# Mutating a nanobody against vitamin D-binding protein

The target was the albumin domain of bovine vitamin D-binding protein.

Target sequence: FSLLTIMTNRICSQYAAYGKEKSRLSHLIKFAQKVPTAHLEDVLPLAEDITTILSKCCDSVSEDCIKELPEYAVKLCDNLSTKNSKFKDCCQEKTPMEIFVCAYFMPASPNPELPDVKLPMNKDVCDEGNTKVLDQYIFELSRKTQIPEVFLTKILESTLKSLDECCHSESSTACLNAKGPQLTR

Starting nanobody, numbered sequentially rather than by an antibody scheme: QVQLQESGGGLVQAGGSLRLSCTTSGFGSIFGALSWFRQAPGEEREFVGAIRRVTGKTDYADSVKGRFTISRDNAKNTFYLQMNSLKTEDTAVYYCARTALRGGELIIDVWGQGTQVTVSS

Every structure and binding effect described here was predicted by computation, not measured.

## Across the CDR loops

The first variant put tyrosine in place of the nanobody's Leu101, in CDR3, and the change was predicted to hurt. It added an aromatic ring and a hydroxyl, but neither design had a reliable position on the target, so no contact explained the loss. The starting design stayed the incumbent, the best design so far and the base for the next variant.

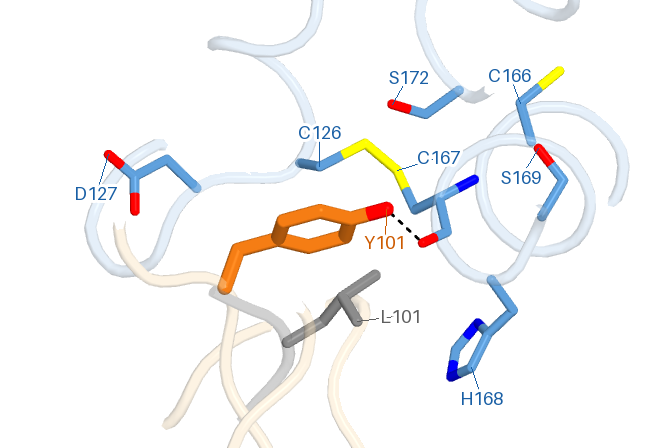
Tyrosine (orange) in place of Leu101 (gray), with target residues (blue) including Cys126, Asp127, Cys167 and His168. These views use one predicted model apiece and draw its polar contacts as dashes; the text counts only contacts that most of the models share.

Next came tyrosine in place of Ser29, leucine in place of Ala33, asparagine in place of Arg53 and serine in place of Ala100. The bottom line was poorer predicted binding. Altering all three loops left the binding mode unresolved.

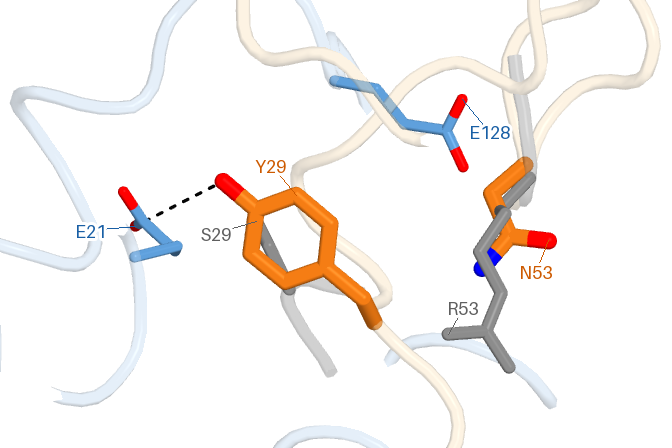
Tyr29 and Asn53 with target Glu21 and Glu128, the old binder overlaid on the new pose.

A variant with glutamine in place of Phe27, histidine in place of Phe31 and asparagine in place of Gly103 looked, in the model, like a worse binder than the incumbent. Two hydrophobic CDR1 side chains had become polar, though their partners, if any, were unknown.

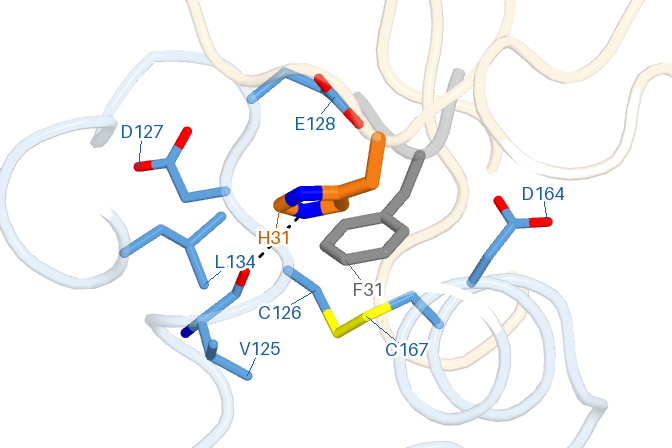
Histidine in place of Phe31, with target Val125, Leu134, Asp164 and Cys167.

In this model, tyrosine in place of both Ser29 and Leu101, with leucine in place of Asp109, appeared to leave the nanobody worse at binding. It gained two rings and shed a CDR3 charge without settling on a site.

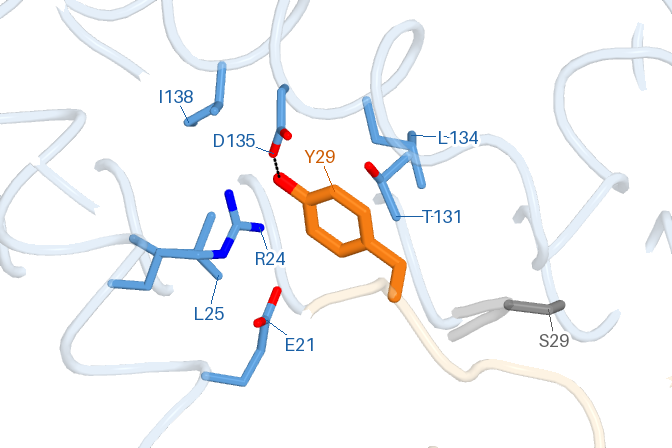
Tyr29 with target Arg24, Leu134 and Asp135, the old binder overlaid on the new pose.

The predicted consequence of histidine in place of Thr55 was weakened binding. This CDR2 side chain became bulkier, but the docking was too uncertain to say whether bulk was the problem.

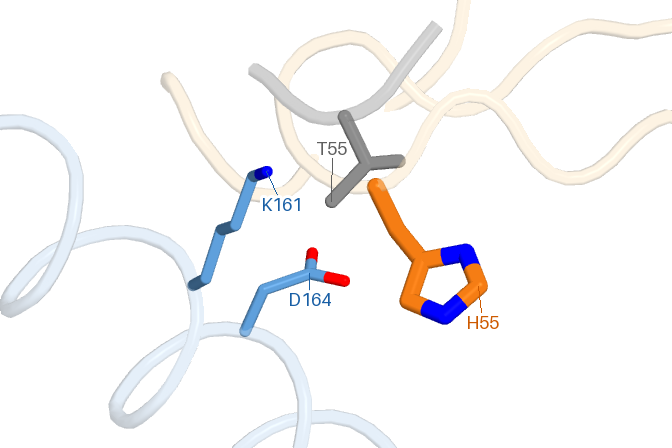
Histidine in place of Thr55, with target Lys161 and Asp164.

Aspartate in place of Phe27 seemed to hurt modelled binding. A CDR1 ring gave way to a short acid, again with no trustworthy contacts to interpret.

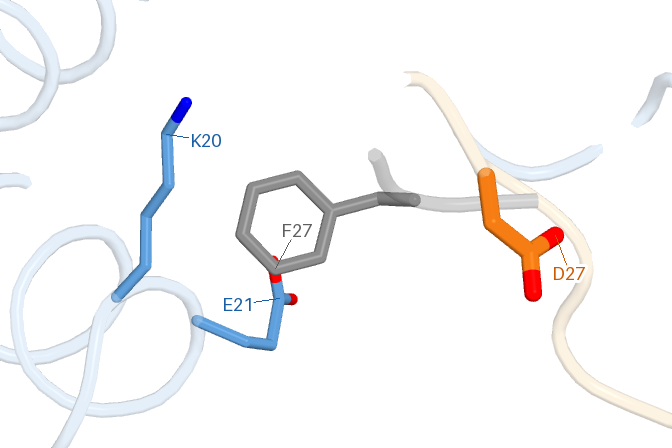
Aspartate in place of Phe27, with target Lys20 and Glu21.

For tyrosine in place of both Ile30 and Arg102, plus proline in place of Gly103, the verdict was poorer computed binding. Proline restricts a backbone that glycine leaves flexible, but no well-defined complex emerged.

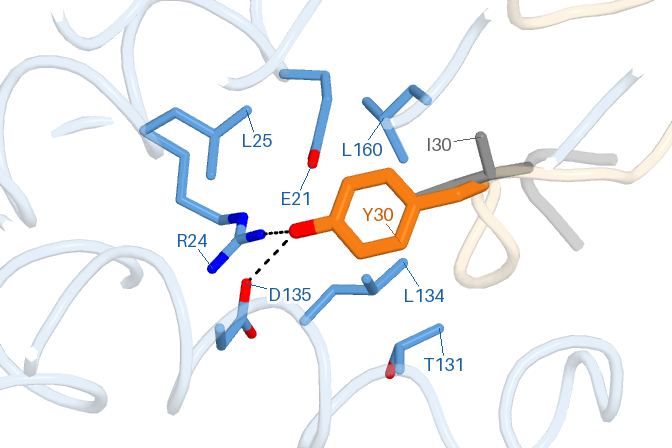
Tyrosine in place of Ile30, with target Arg24, Leu25, Leu134 and Leu160.

With glutamate in place of Phe31 and lysine in place of both Thr55 and Gly103, the nanobody was predicted to be a worse binder than the incumbent. Each loop gained a charge, and none could be assigned a partner.

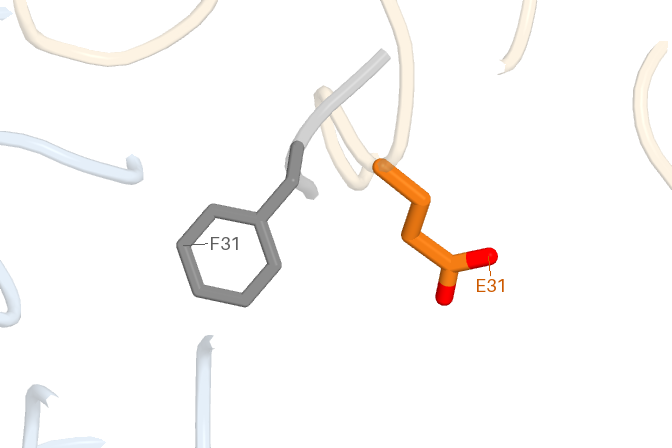
Glutamate in place of Phe31, the old binder overlaid on the new pose, with no target residue near enough to draw.

Histidine in place of Arg52, phenylalanine in place of Val54 and glutamate in place of Leu101 appeared to leave the modelled nanobody worse at binding. In this combination, a ring at CDR2 position 54 was not enough to fix its orientation.

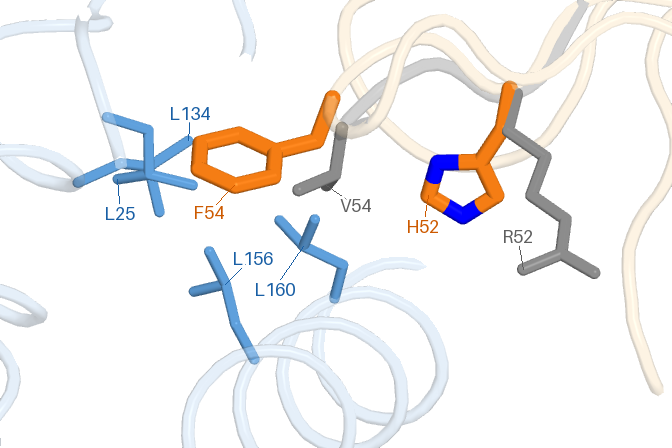
Phe54 and His52 with target Leu25, Leu134, Leu156 and Leu160, the old binder overlaid on the new pose.

Another variant combined tyrosine in place of both Ser29 and Leu101 with tryptophan in place of Val54. The predicted consequence was strengthened binding, and all three mutations entered the incumbent.

There was now a credible interface. Tyr29 hydrogen-bonded to target Arg24 and Asp135 and lay against Thr131, Leu134, Leu156 and Leu160. Trp54 covered target Leu160, Lys161 and Asp164, its backbone hydrogen-bonding to that aspartate. Tyr101 rested on target Cys126, Asp127 and Cys167, with hydrogen bonds to the backbones of Cys167 and Glu128, the latter from its own backbone.

A broad indole suits a helix face offering leucine and the carbon stem of lysine. Since both tyrosines had already appeared together in a losing variant, Trp54 was plausibly important, but that variant also carried Leu109, so the comparison did not isolate it.

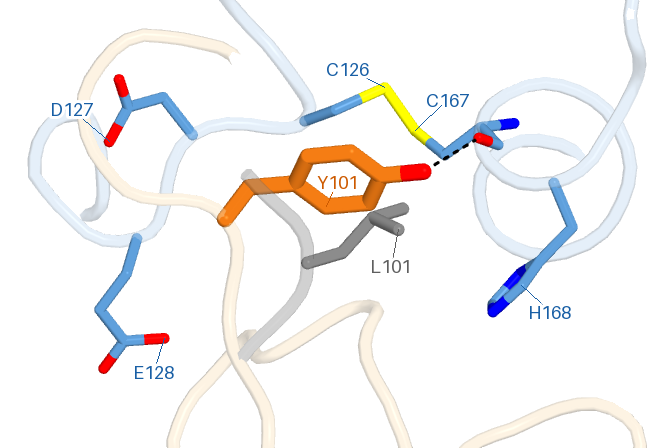
Tyrosine in place of Leu101, with target Cys126, Asp127, Glu128, Cys167 and His168.

## Around the target's Glu21, Glu128 and Leu160

Tyrosine in place of Gly32, asparagine in place of Arg53, serine in place of Ala100 and histidine in place of Asp109 came next. The change seemed to help predicted binding greatly, and all four were carried forward.

In CDR1, Gly32 had only grazed target His168, whereas Tyr32 leaned on Glu21. Position 53 exchanged a marginal contact with target Asp164 for one with Glu21. Ala100 had touched target Glu128, while Ser100 just brushed His168. His109 reached target Glu128, where Asp109 had held no lasting contact; removing an acid near that glutamate may have eased repulsion.

The nanobody also shifted. Its Gly26 backbone hydrogen-bonded to target Lys20, Phe27 settled against target Lys20 and Arg24, and Tyr29 left target Leu134 and Asp135. No single mutation could be credited.

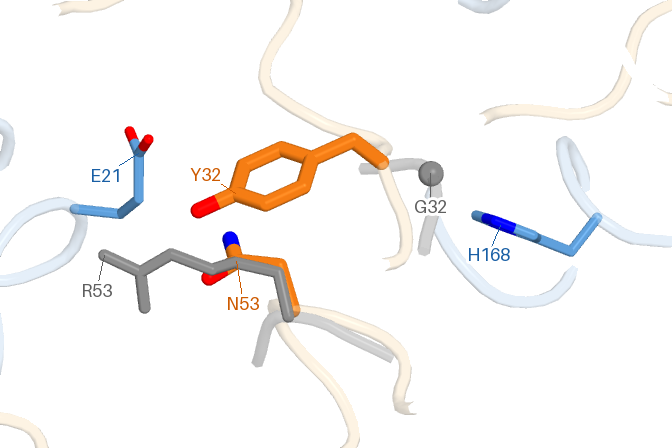
Tyr32 and Asn53 with target Glu21 and His168, the old binder overlaid on the new pose.

The next variant had isoleucine in place of Phe31, valine in place of Trp54, leucine in place of Tyr101 and arginine in place of His109. The bottom line was far poorer predicted binding.

Phe31 had occupied a largely hydrophobic patch of target Leu134, Leu160, Leu163, Asp164 and Cys167; in the shifted complex, Ile31 met only Glu128. Trp54 had spanned target Glu21, Glu157, Leu160, Lys161 and Asp164, of which valine kept just Lys161 and Asp164. Leu101 touched target His168 as the tyrosine had, but Arg109 scarcely reached Glu128, and Gly26 and Phe27 let go of target Lys20. Lost aromatic coverage was a likely cause.

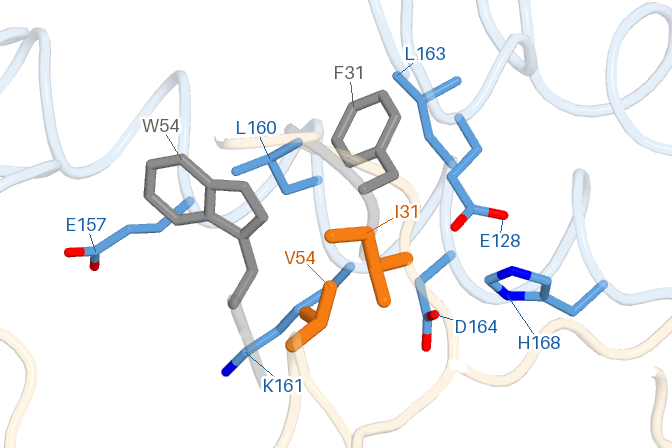
Valine in place of Trp54 and isoleucine in place of Phe31, with target Glu128, Leu160, Lys161 and Asp164.

With asparagine in place of Tyr29, tyrosine in place of Thr55 and histidine in place of Gly103, the modelled nanobody looked like a far worse binder than the incumbent. Tyr29 had lain along the target loop from Cys126 to Glu128, hydrogen-bonding to the Cys126 backbone. Thr55 had touched target Lys161, and Gly103 had no regular partner. Asparagine may have been too small to cover that loop, but the variant could not be placed reliably enough to tell.

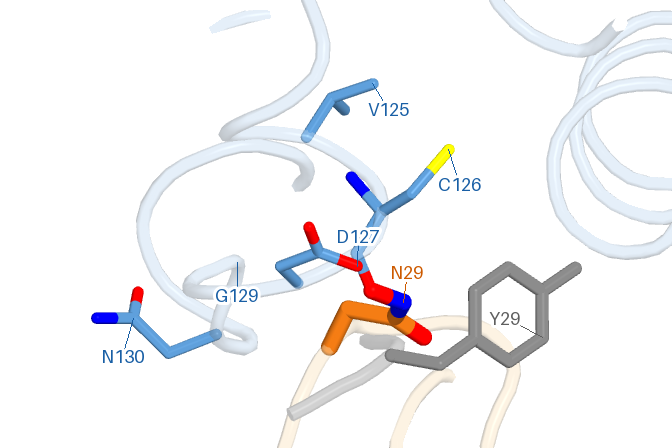
Asn29 with target Val125, Cys126 and Asp127, the old binder overlaid on the new pose.

In this model, phenylalanine in place of both Tyr29 and Tyr101, asparagine in place of Tyr32 and valine in place of Trp54 appeared to leave the nanobody much worse at binding. Two hydroxyls disappeared, as did the rings at 32 and 54 that had met target Glu21. Any of these losses could have contributed, and the complex no longer had a dependable geometry.

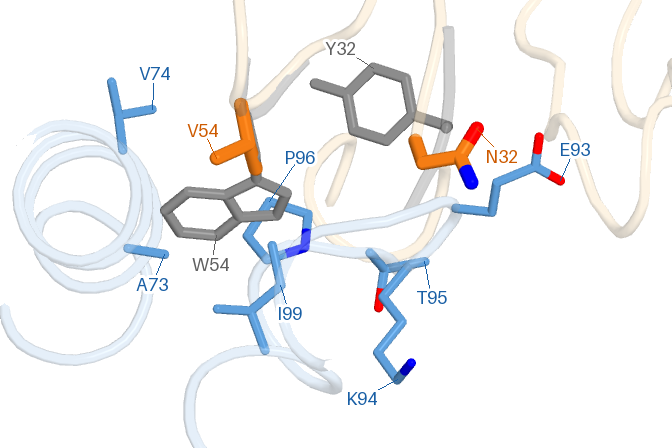
Val54 and Asn32 with target Ala73, Val74, Glu93 and Lys94, the old binder overlaid on the new pose.

Lysine in place of Asn53, valine in place of Trp54 and arginine in place of Ile107 followed. The computed consequence was sharply weakened binding. Asn53 had skimmed target Glu21 and Ile107 had rested on target Glu128, so positive charges were chemically reasonable at both. Yet the binding mode became uncertain, perhaps because they could not make up for the missing indole.

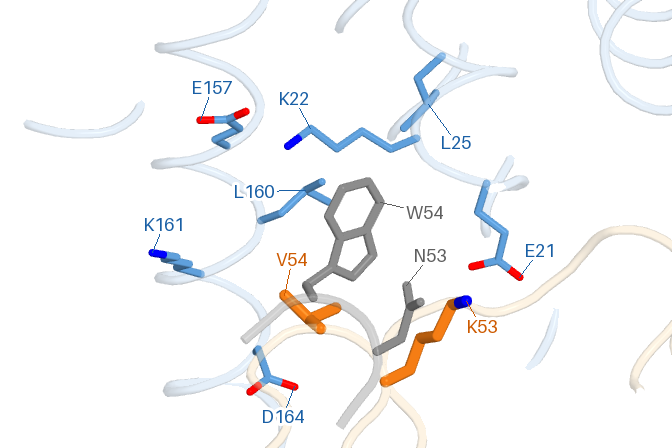
Valine in place of Trp54 and lysine in place of Asn53, with target Glu21, Glu157, Leu160 and Lys161.

## Along the target loop from Cys126 to Glu128

Phenylalanine in place of Tyr29, valine in place of Trp54 and valine in place of Ile108 seemed to hurt predicted binding. Phe29 still lined the target loop but, lacking a hydroxyl, lost the hydrogen bond to Cys126. Val54 held target Leu160, Lys161 and Asp164 without reaching Glu21 or Glu157. CDR3 position 108 had no stable contact either way.

Elsewhere, Arg52 gained a salt bridge to target Glu165 and Asn53 a hydrogen bond to target Glu21, while Tyr32 and Tyr101 lost their packing. The gains apparently did not cover the losses, and the incumbent stood.

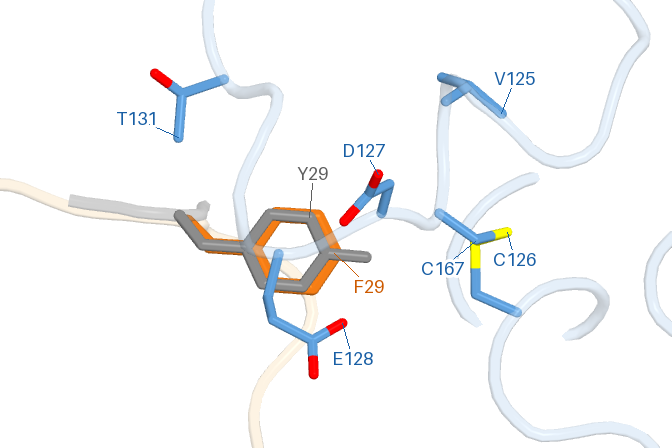
Phenylalanine in place of Tyr29, with target Cys126, Asp127, Glu128 and Thr131.

For lysine in place of Phe27, arginine in place of Phe31 and asparagine in place of Tyr101, the verdict was far poorer modelled binding. Phe27 had spread across target Lys20, Arg24, Glu48 and Thr51; Lys27 kept only Glu48, forming a salt bridge. Arg31 paired with target Glu128 and hydrogen-bonded to the Val125 backbone while still lying against the target's leucines. Asn101 made hydrogen bonds to target Glu128 and His168.

However, the nanobody moved, breaking the bonds from Gly26 to target Lys20 and from Tyr29 to target Cys126. Polar groups must shed water to enter an interface, so the new pairings may have repaid less than the rings had provided.

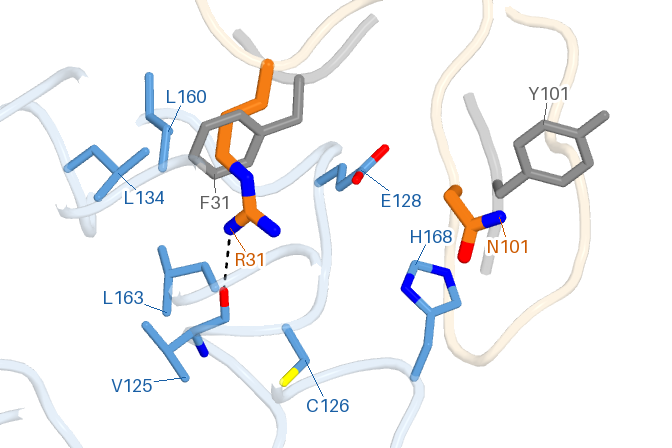
Arginine in place of Phe31 and asparagine in place of Tyr101, with target Val125, Glu128, Leu134 and His168.

The variant with arginine in place of Ile107 looked, by prediction, like a slightly better binder than the incumbent, and replaced it. Arg107, in CDR3, preserved isoleucine's packing against target Glu128 and added a salt bridge, which probably explained the small gain. The same mutation had appeared in a heavy loss alongside Lys53 and Val54, showing how companions can mask a useful change.

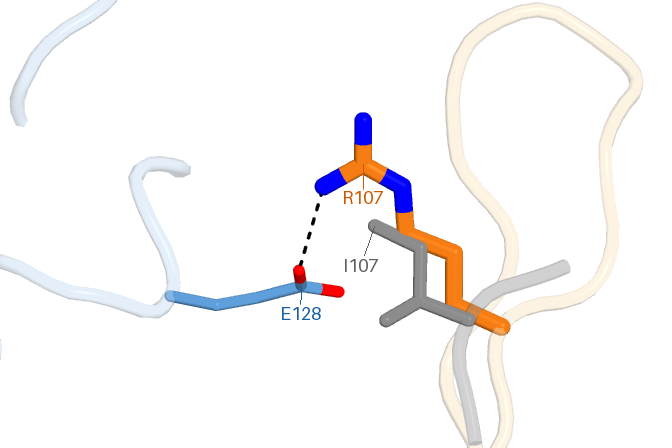
Arginine in place of Ile107, with target Glu128.

## The whole interface

The best design carried Tyr29, Tyr32, Asn53, Trp54, Ser100, Tyr101, Arg107 and His109. It had a confidently modelled interface and was predicted to bind far better than the starting nanobody.

Final sequence: QVQLQESGGGLVQAGGSLRLSCTTSGFGYIFYALSWFRQAPGEEREFVGAIRNWTGKTDYADSVKGRFTISRDNAKNTFYLQMNSLKTEDTAVYYCARTSYRGGELRIHVWGQGTQVTVSS

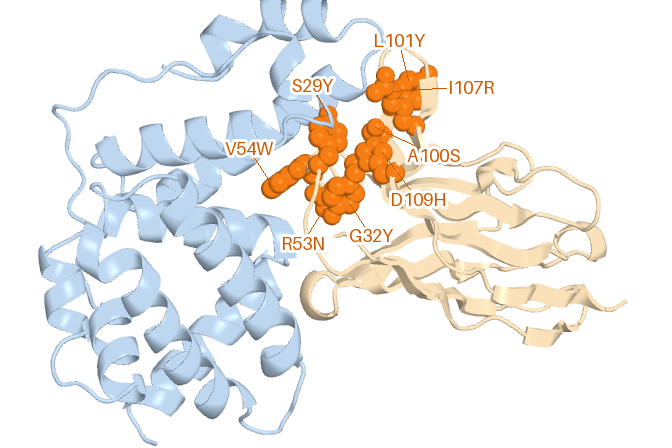
The final complex, with the target pale blue, the binder pale orange and side chains that differ from the start as orange spheres.

The predictions favored a binder built around aromatic side chains: Phe27 against target Lys20 and Arg24, Phe31 on the target's leucine patch, and Trp54 across the target helix from Glu157 to Asp164. Tyrosine suited positions 29 and 32, where it combined packing with hydrogen bonds, to the target's Cys126 backbone and Glu21 respectively. Tyr101 covered target His168, though it had not helped alone.

Around these rings, they favored positive or hydrogen-bonding partners for the target's acids. Ser100, Arg107 and His109 converged on target Glu128, Lys57 paired with target Glu165, and Arg98 paired with target Glu21 despite the nearby positive charge of Lys20. Framework residues Asn74, Ala75 and Asn77 extended the contact to the target stretch from Tyr15 to Lys20.

They disfavored shrinking Trp54 to valine, removing the Tyr29 hydroxyl, and trading Phe27 or Phe31 for polar or charged side chains, although most of that evidence came from combined mutations. The one isolated gain suggested adding a salt bridge where the existing packing can be kept.